User: The target is a Sua5 family C-terminal domain-containing protein from Clostridium sp., possibly just one domain of it, and the binder is a 63-residue minibinder.

Target sequence: QDKQLRPNAPGMKYIHYAPNASLKIIKGDLNKTIEKINEMVQNYIDAEKKVGIIATDETINNYKKGEVVSIGSRKDLNTIAHNLFYVLRTFDEKNVDLILSEAFEEKDMGVAIMNRLKKSAGYDIINLD

Starting binder: EKKERYTVKLGPDITANLLVTDHFVFVKFVDSDGKTLASLLLYPNDEETVEIRGHRFTVRVIR

A model of the two together, with the target as the first chain:
């Protein structure tokens, strides 16, 4: 992202955390998401890019290439909320060129998690469905 | 992990349910029927504003 939103009225401010690297969210059927991320990772690696992947405990073993980090378990969204900020900082420390993220169920806490993740991605979302 | 829950009445038909942990604060704004009107996930030093039924509510996490 080469542009940032700036406040243009008194009392209004722009608040978000964004990693140094571009973050893209891959949203859709989980199996199709894994396939798409693996395809994108291979393409970026072929272009000599360092790619981070935000996966979960359930899916981390489906990715054999890239810098894969589990953000927690889909069975307990509290773990994902707990780890979100840390995982984004981890990819800054690894100096990845971009980050590809799975999406999470937008139910209960998942709505707030996804709203936060979308802000960090600058709303760069690839919808597979 | 320590979790604390709070309920704050914000208006006639708006209640905020807070889940406060050592690492994040989750705020769920509900109506009298329990329907979710909005939700926020906040980390230390975050500040977010939501608008619900023409009213603005600002939540800030200190620390």

What is the site like?

Model: Its helices present nonpolar side chains such as Phe85, Met109 and Ala112, along with His82 and the basic Arg89, Arg116 and Lys119. Loops contribute Tyr14 to Tyr17 and Asp108. All structures and outcomes here are computed, not measured. Each trial mutates the best binder so far, called the reference, beginning with the starting sequence.

User: The first trial is Leu19→Ile/Phe24→Tyr, in binder strands 2 and 3. The starting design has no reliable pose, so their contacts are unknown. True or false: binding changes very little.

Model: True, as predicted. Shifting a branch and adding a hydroxyl leave the pose unsettled, and the reference stays.

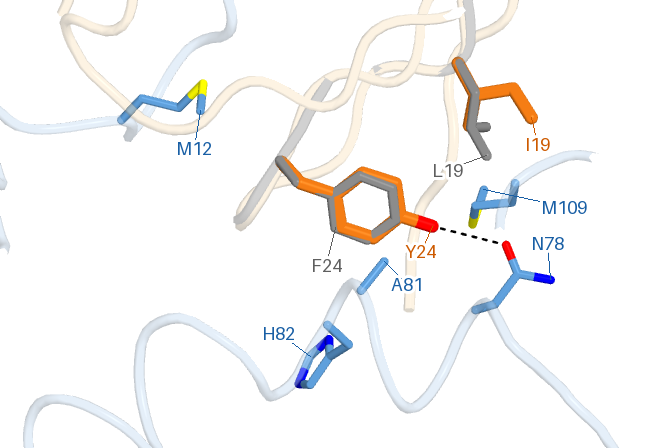
Leu19→Ile/Phe24→Tyr near target Ala81, His82 and Met109, with old side chains gray, new ones orange and target residues blue. Here and below, any dashes link polar atoms that lie close in one sampled model; the description keeps to bonds found in a majority of the models.

User: Evaluate the effect on affinity of Leu19→Asn/Glu47→Tyr, at a strand and a loop position with no known partners.

Model: No discernible effect is predicted. One position turns polar and the other aromatic, but the binder's placement remains uncertain.

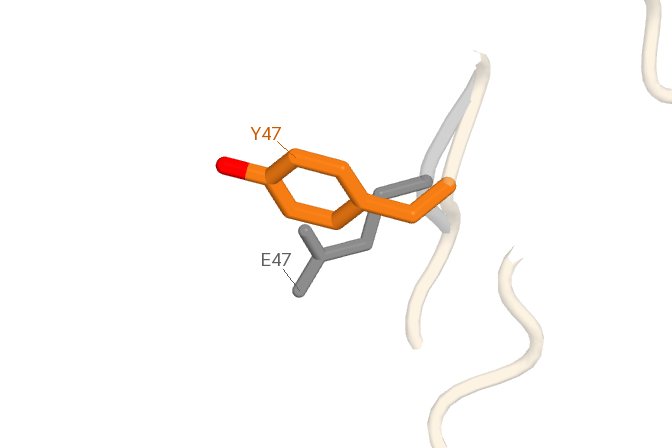
Glu47→Tyr, with no target residue close enough to draw.

User: What's Gly11→Arg/Ser39→Thr, in strands 1 and 4, likely to do to binding? Their contacts are also unknown.

Model: Likely nothing, the prediction says. The added positive charge and methyl group yield no dependable pose.

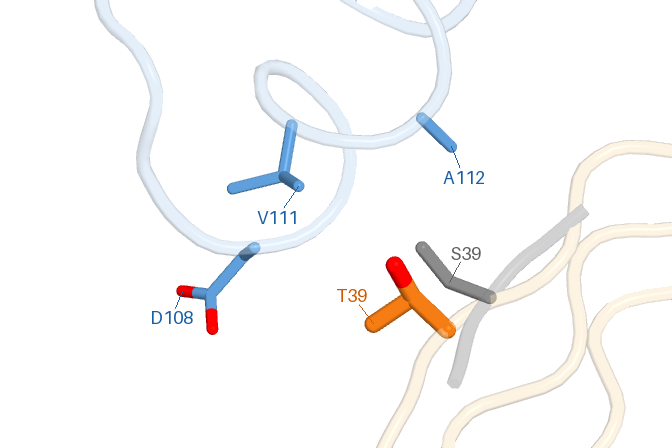
Ser39→Thr beside target Asp108, Val111 and Ala112.

User: Sort Lys3→Phe/Phe24→Ala, again without known contacts, as a stronger binder, a weaker binder or no change.

Model: A weaker binder in the predictions, so it is dropped. Losing the ring at 24 might remove useful nonpolar surface, but loop position 3 changes too, and no trustworthy pose explains the result.

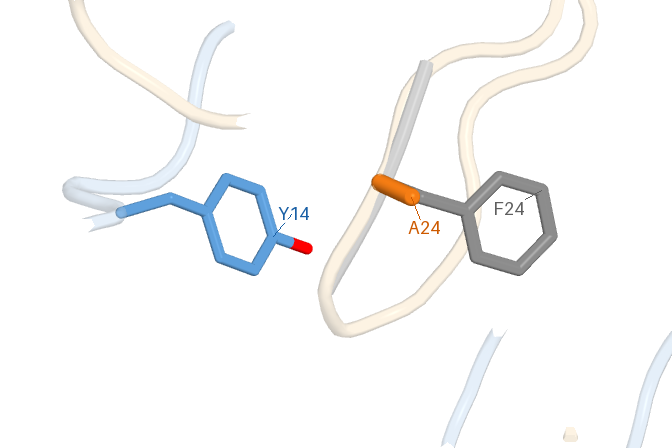
Phe24→Ala, shown with target Tyr14.

User: Tyr43 is a loop residue with no assigned partner. Is Tyr43→Asp a tighter or a looser binder?

Model: Neither; predicted affinity roughly matches the reference. Trading this ring for a carboxylate does not settle the pose.

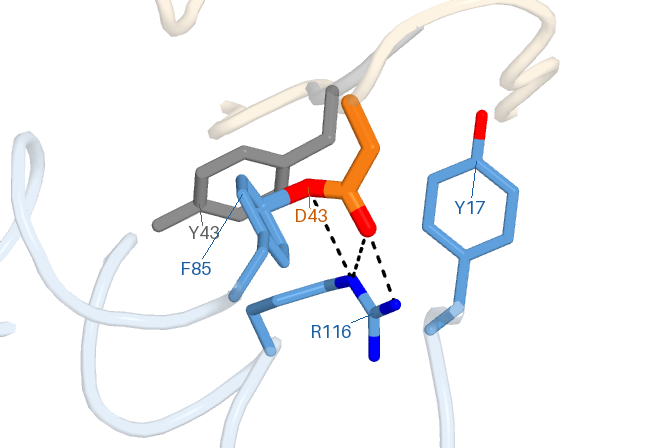
Tyr43→Asp near target Tyr17, Phe85 and Arg116.

User: Does binding get worse or better with Phe24→Tyr/Glu47→Leu, where the old contacts are likewise undefined?

Model: Most likely neither, by computation. Tyr24 now appears in two pairings without a benefit or a convincing pose.

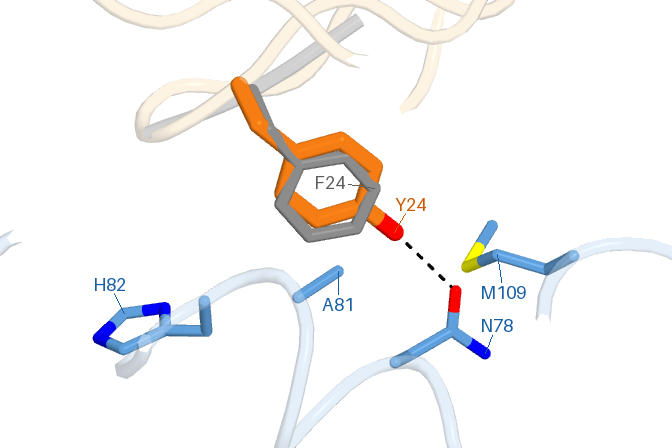
Phe24→Tyr near target Asn78, Ala81, His82 and Met109.

User: Glu1→Arg reverses a charge at the binder's N-terminus, which has no known contact. True or false: binding changes very little.

Model: True in the model. The pose is still unresolved, and the starting design remains the reference.

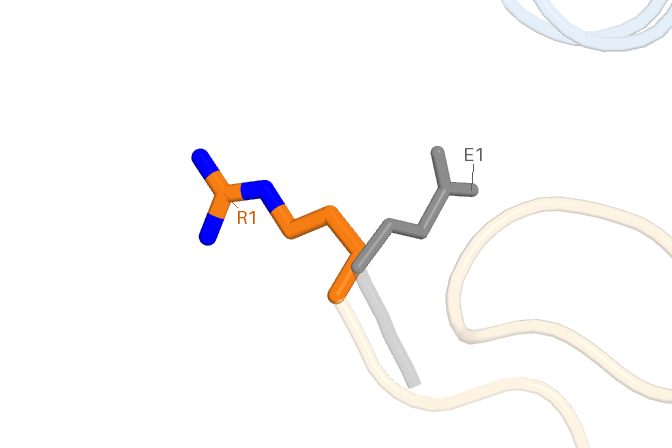
Glu1→Arg, with no target residue near enough to show.

User: Evaluate Glu48→Asp in strand 5, where the glutamate has no established partner.

Model: Predicted affinity increases, and this becomes the reference. The binder now adopts a credible pose, with Asp48 forming a salt bridge to target Lys119. The charge is the same, so geometry probably matters: aspartate is one methylene shorter and holds its carboxylate with less freedom.

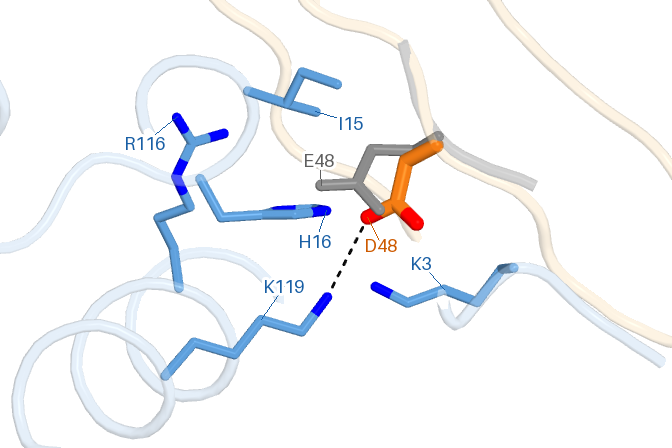
Glu48→Asp with target His16, Arg116 and Lys119.

User: Next is His23→Asp/Tyr43→Asp, both in loops. His23 hydrogen-bonds to and rests against target His82. Tyr43 hydrogen-bonds to the backbone of target Ala81 and lies against Phe85 and Arg116. What's the likely effect?

Model: It is expected to enhance binding, and both mutations carry forward. Asp23 keeps both interactions with His82, while Asp43 stays against Phe85 and forms a salt bridge with target Arg89.

The pose shifts. Binder Glu1 and Thr21 reach His82, and target Arg116 gains a salt bridge with Asp48 while losing its bonds to binder Asp46 and the Leu41 backbone. Acids plausibly suit this basic surface, but neither mutation earns sole credit. Tyr43→Asp made little difference earlier, perhaps because that binder had no settled pose.

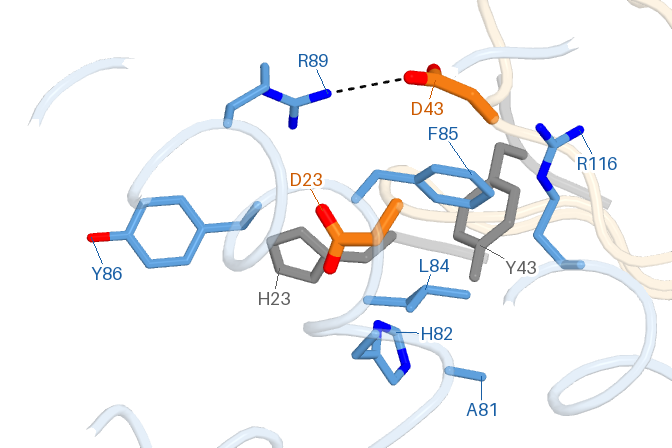
His23→Asp/Tyr43→Asp with target His82, Phe85, Arg89 and Arg116.

User: Loop residue Glu47 has no consistent contact, and Asp48 pairs with target Arg116 and Lys119. Is Glu47→His/Asp48→Gln stronger, weaker or unchanged?

Model: Much weaker, as predicted, and it is discarded. The pose is no longer reliable. Neutral glutamine cannot form salt bridges, which is the likeliest cause, although His47 may contribute.

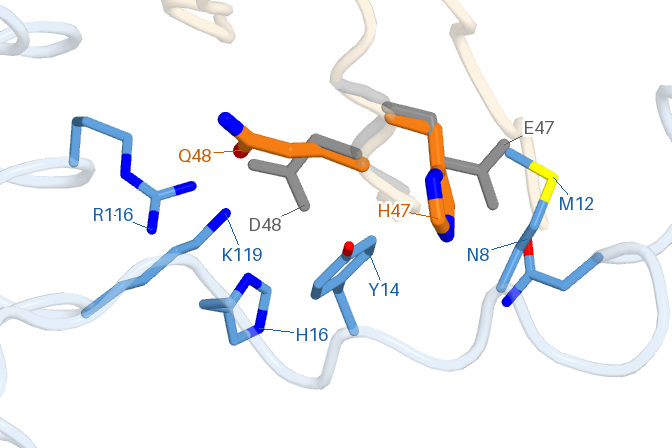
Glu47→His/Asp48→Gln near target Tyr14, His16, Arg116 and Lys119.

User: Phe26, in strand 3, sits against target Met109 and Ala112. Is Phe26→Tyr tighter or looser?

Model: Tighter in the model, making it the new reference. Tyr26 keeps the same partners, and a pose shift brings binder Asn45 against target Met12. The ring presumably preserves the nonpolar fit, but no hydrogen bond appears for the hydroxyl, so the gain is not clearly explained.

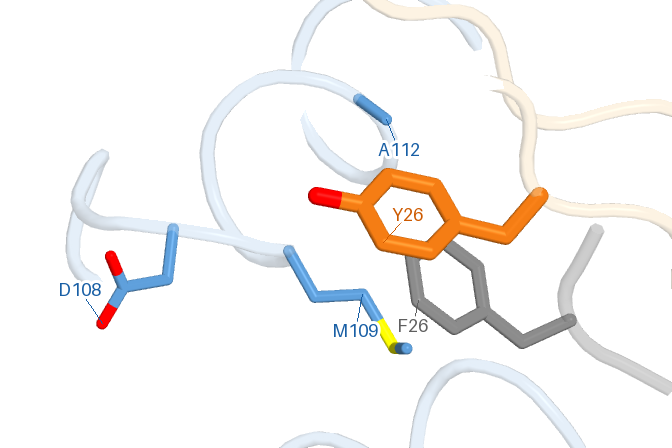
Phe26→Tyr beside target Asp108, Met109 and Ala112.

User: Binder Lys3, in a loop, only grazes target His82. Does binding get worse or better with Lys3→Met?

Model: Most likely neither, going by the prediction, so the reference holds. Met3 has no lasting contact. As the pose shifts, binder Leu41 meets target Phe85 and Asp46 pairs with Arg116, while Asn45 leaves Met12. Position 3 seems too peripheral to matter much.

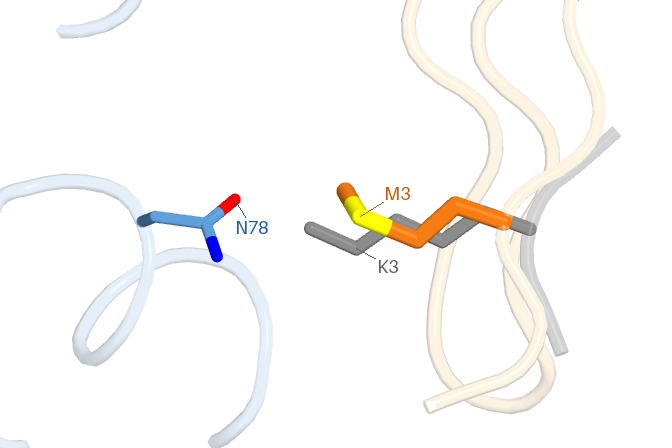
Lys3→Met, shown with target Asn78.

User: Tyr26 lies on target Met109 and Ala112, and loop residue Asp46 hydrogen-bonds to target Tyr14. True or false: Tyr26→Val/Asp46→Leu changes binding very little.

Model: False; predicted binding deteriorates sharply, no credible pose remains, and the pair is dropped. Valine probably cannot cover the ring's patch, and leucine's side chain cannot hydrogen-bond. Either loss, or both, could be responsible.

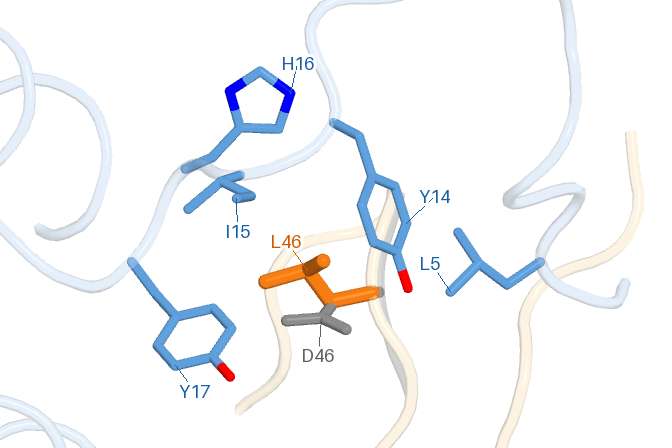
Asp46→Leu near target Tyr14, Ile15, His16 and Tyr17.

User: Evaluate Asp23→Ala, given that the aspartate touches and hydrogen-bonds to target His82.

Model: Computed affinity decreases, so Asp23 stays. Alanine still touches His82 but loses the hydrogen bond. The pose shifts: binder Thr21 leaves His82, and Asp43 switches from target Arg89 to Arg116. New packing of binder Leu41 on Arg116 and Pro44 on Phe85 does not compensate. The bond to His82 probably helps hold this edge in register.

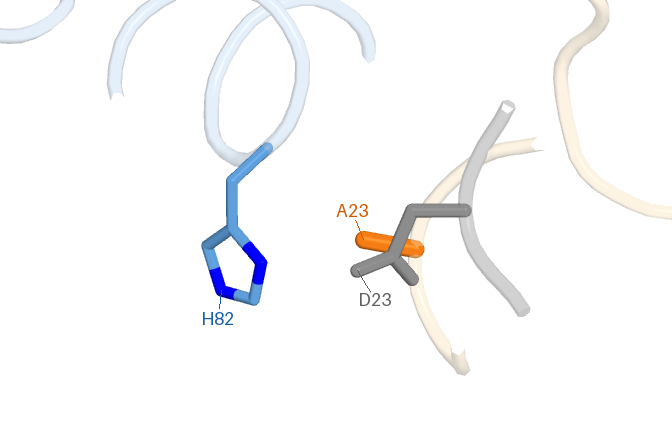
Asp23→Ala beside target His82.

User: At the binder's ends, Glu1 contacts and hydrogen-bonds to target His82, while Arg63 just brushes target Arg6. What's Glu1→Ser/Arg63→Glu likely to do?

Model: It is predicted to diminish binding and is not kept. Neither new residue holds a contact, and binder Asn45 slips off target Met12 as the pose moves. Serine may be too short to reach His82, though the charge reversal at 63 cannot be excluded as a cause.

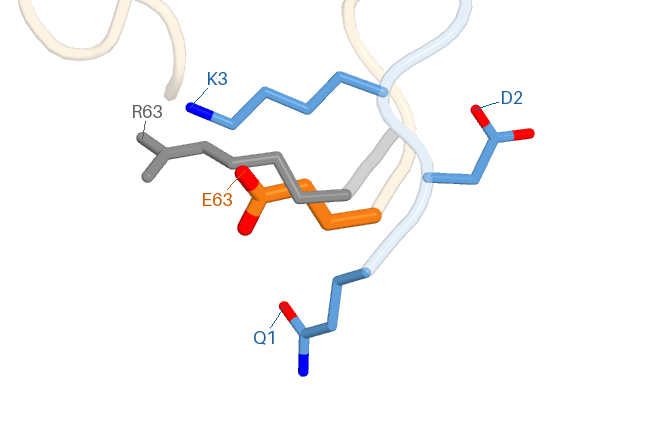
Arg63→Glu near target Gln1, Asp2 and Lys3.

User: Binder Lys3 skims target His82, and Leu42 in strand 4 skims target Phe85. Sort Lys3→Met/Leu42→Phe as stronger, weaker or no change.

Model: A much stronger binder in the predictions, and the new reference. Met3 alone did little on the same background, which points to Phe42, by itself or together with Met3.

Yet Met3 only grazes His82, and Phe42 only grazes target Phe85 and Arg116. In the shifted pose, binder Leu41 gains packing on those last two and gives up target Ala81 and Ile113, while Asn45 leaves Met12. The larger ring may act indirectly, by reseating the strand, but the contacts do not fully explain so large a gain.

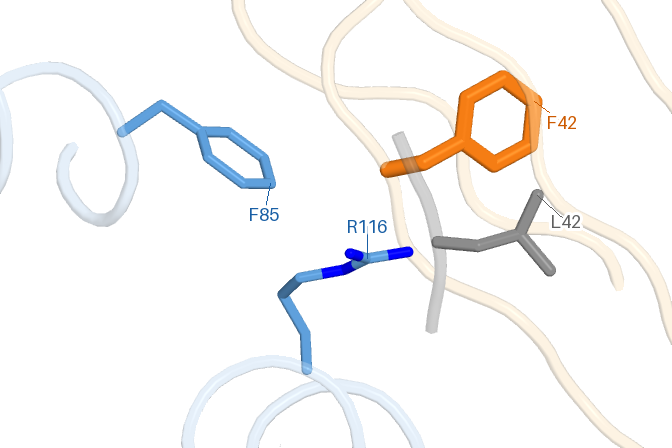
Leu42→Phe beside target Phe85 and Arg116.

User: Neighboring Leu41 nestles against target Phe85, Ala112 and Arg116, and its backbone hydrogen-bonds to Arg116. Is Leu41→Trp tighter or looser?

Model: Far looser, as modelled, so Leu41 stays. The binder loses its defined pose. The indole is probably too bulky for a space that leucine already fills.

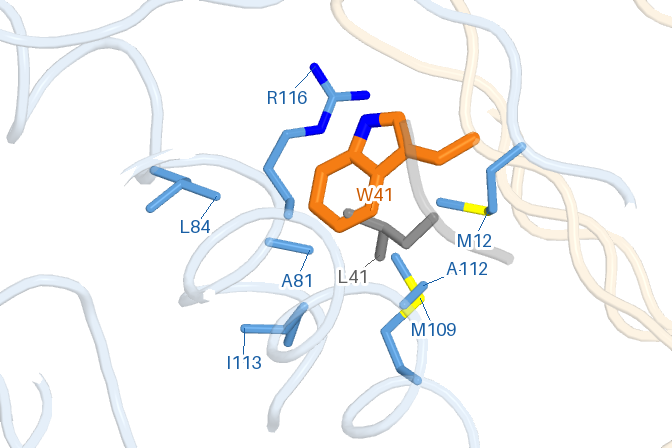
Leu41→Trp among target Ala81, Leu84, Ala112, Ile113 and Arg116.

User: Asp23 touches and hydrogen-bonds to target His82, and Phe42 lightly touches target Phe85 and Arg116. Does Asp23→His/Phe42→Leu make binding worse or better?

Model: Much worse, according to the prediction, and the reference stands. His23 touches His82 without the hydrogen bond it made in an earlier pose, and Leu42 only brushes Phe85. Binder Thr21 leaves His82. Leu41 returns to target Ala81 and Ile113, losing its packing and backbone bond with Arg116, which gains a salt bridge to binder Asp46. This fits Phe42 helping to position Leu41, though the two reversions share the blame.

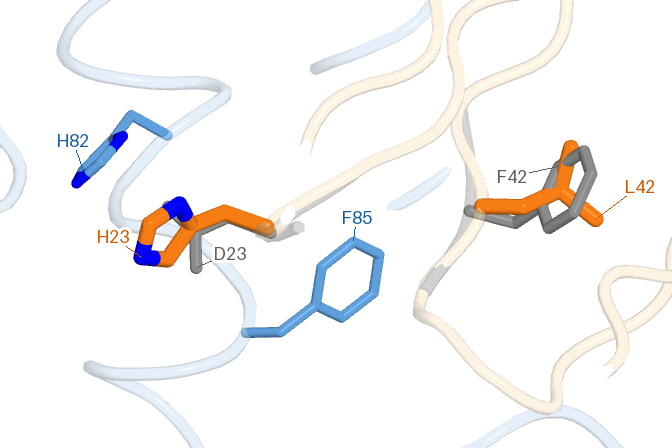
Asp23→His/Phe42→Leu with target His82 and Phe85.

User: Binder Met3 has a glancing contact with target His82, as does Glu47 with target Tyr14. True or false: Met3→His/Glu47→Tyr changes binding very little.

Model: True, by prediction, so neither is adopted. The pose shifts and His3 holds no contact, while Tyr47 lies against target Tyr14 and His16 and makes a backbone hydrogen bond with His16. Extra contact with this loop evidently need not bring a net gain.

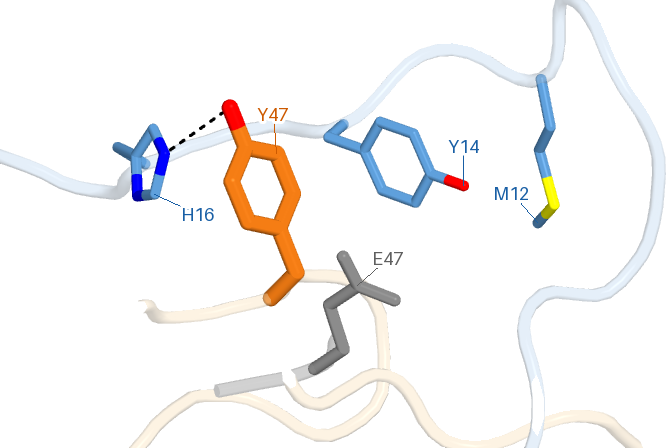
Glu47→Tyr near target Met12, Tyr14 and His16.

User: Which design is best overall, and what does this target want from a binder?

Model: The best carries Lys3→Met/His23→Asp/Phe26→Tyr/Leu42→Phe/Tyr43→Asp/Glu48→Asp. It is predicted to bind far better than the start, with a confidently modelled interface.

Final binder: EKMERYTVKLGPDITANLLVTDDFVYVKFVDSDGKTLASLLFDPNDEDTVEIRGHRFTVRVIR

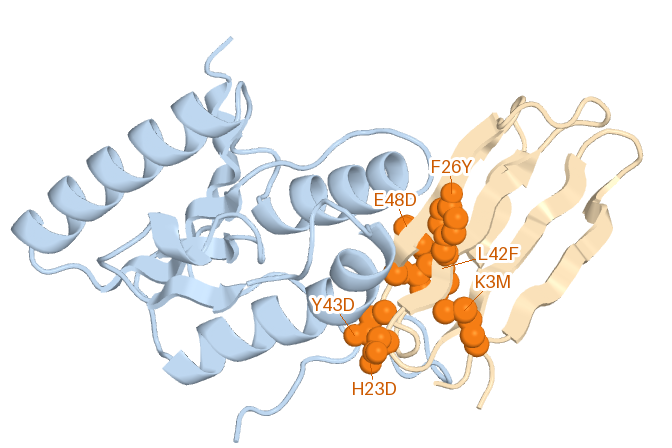
The whole final complex, with the target pale blue, the binder pale orange and side chains that differ from the start as orange spheres.

The predictions favor a nonpolar center flanked by short acids. In the center, binder Phe24 covers target Ala81, His82 and Met109, and Tyr26 covers Met109 and Ala112. Position 41 suits a medium-sized leucine against target Phe85, Ala112 and Arg116, with an aromatic ring next door at 42.

Around that center, binder Asp48 pairs with target Arg116 and Lys119, and Asp43 with Arg89. Asp23 hydrogen-bonds to target His82 with Thr21 packed alongside, and Asp46 rests on target Tyr14 and Ile15.

The predictions argue against tryptophan at 41 and alanine at 23. Less directly, because the evidence comes from paired mutations, they discourage shrinking the rings at 24, 26 and 42 or removing the acids at 1, 46 and 48. The substitutions tried at positions 3 and 47 show no clear benefit of their own.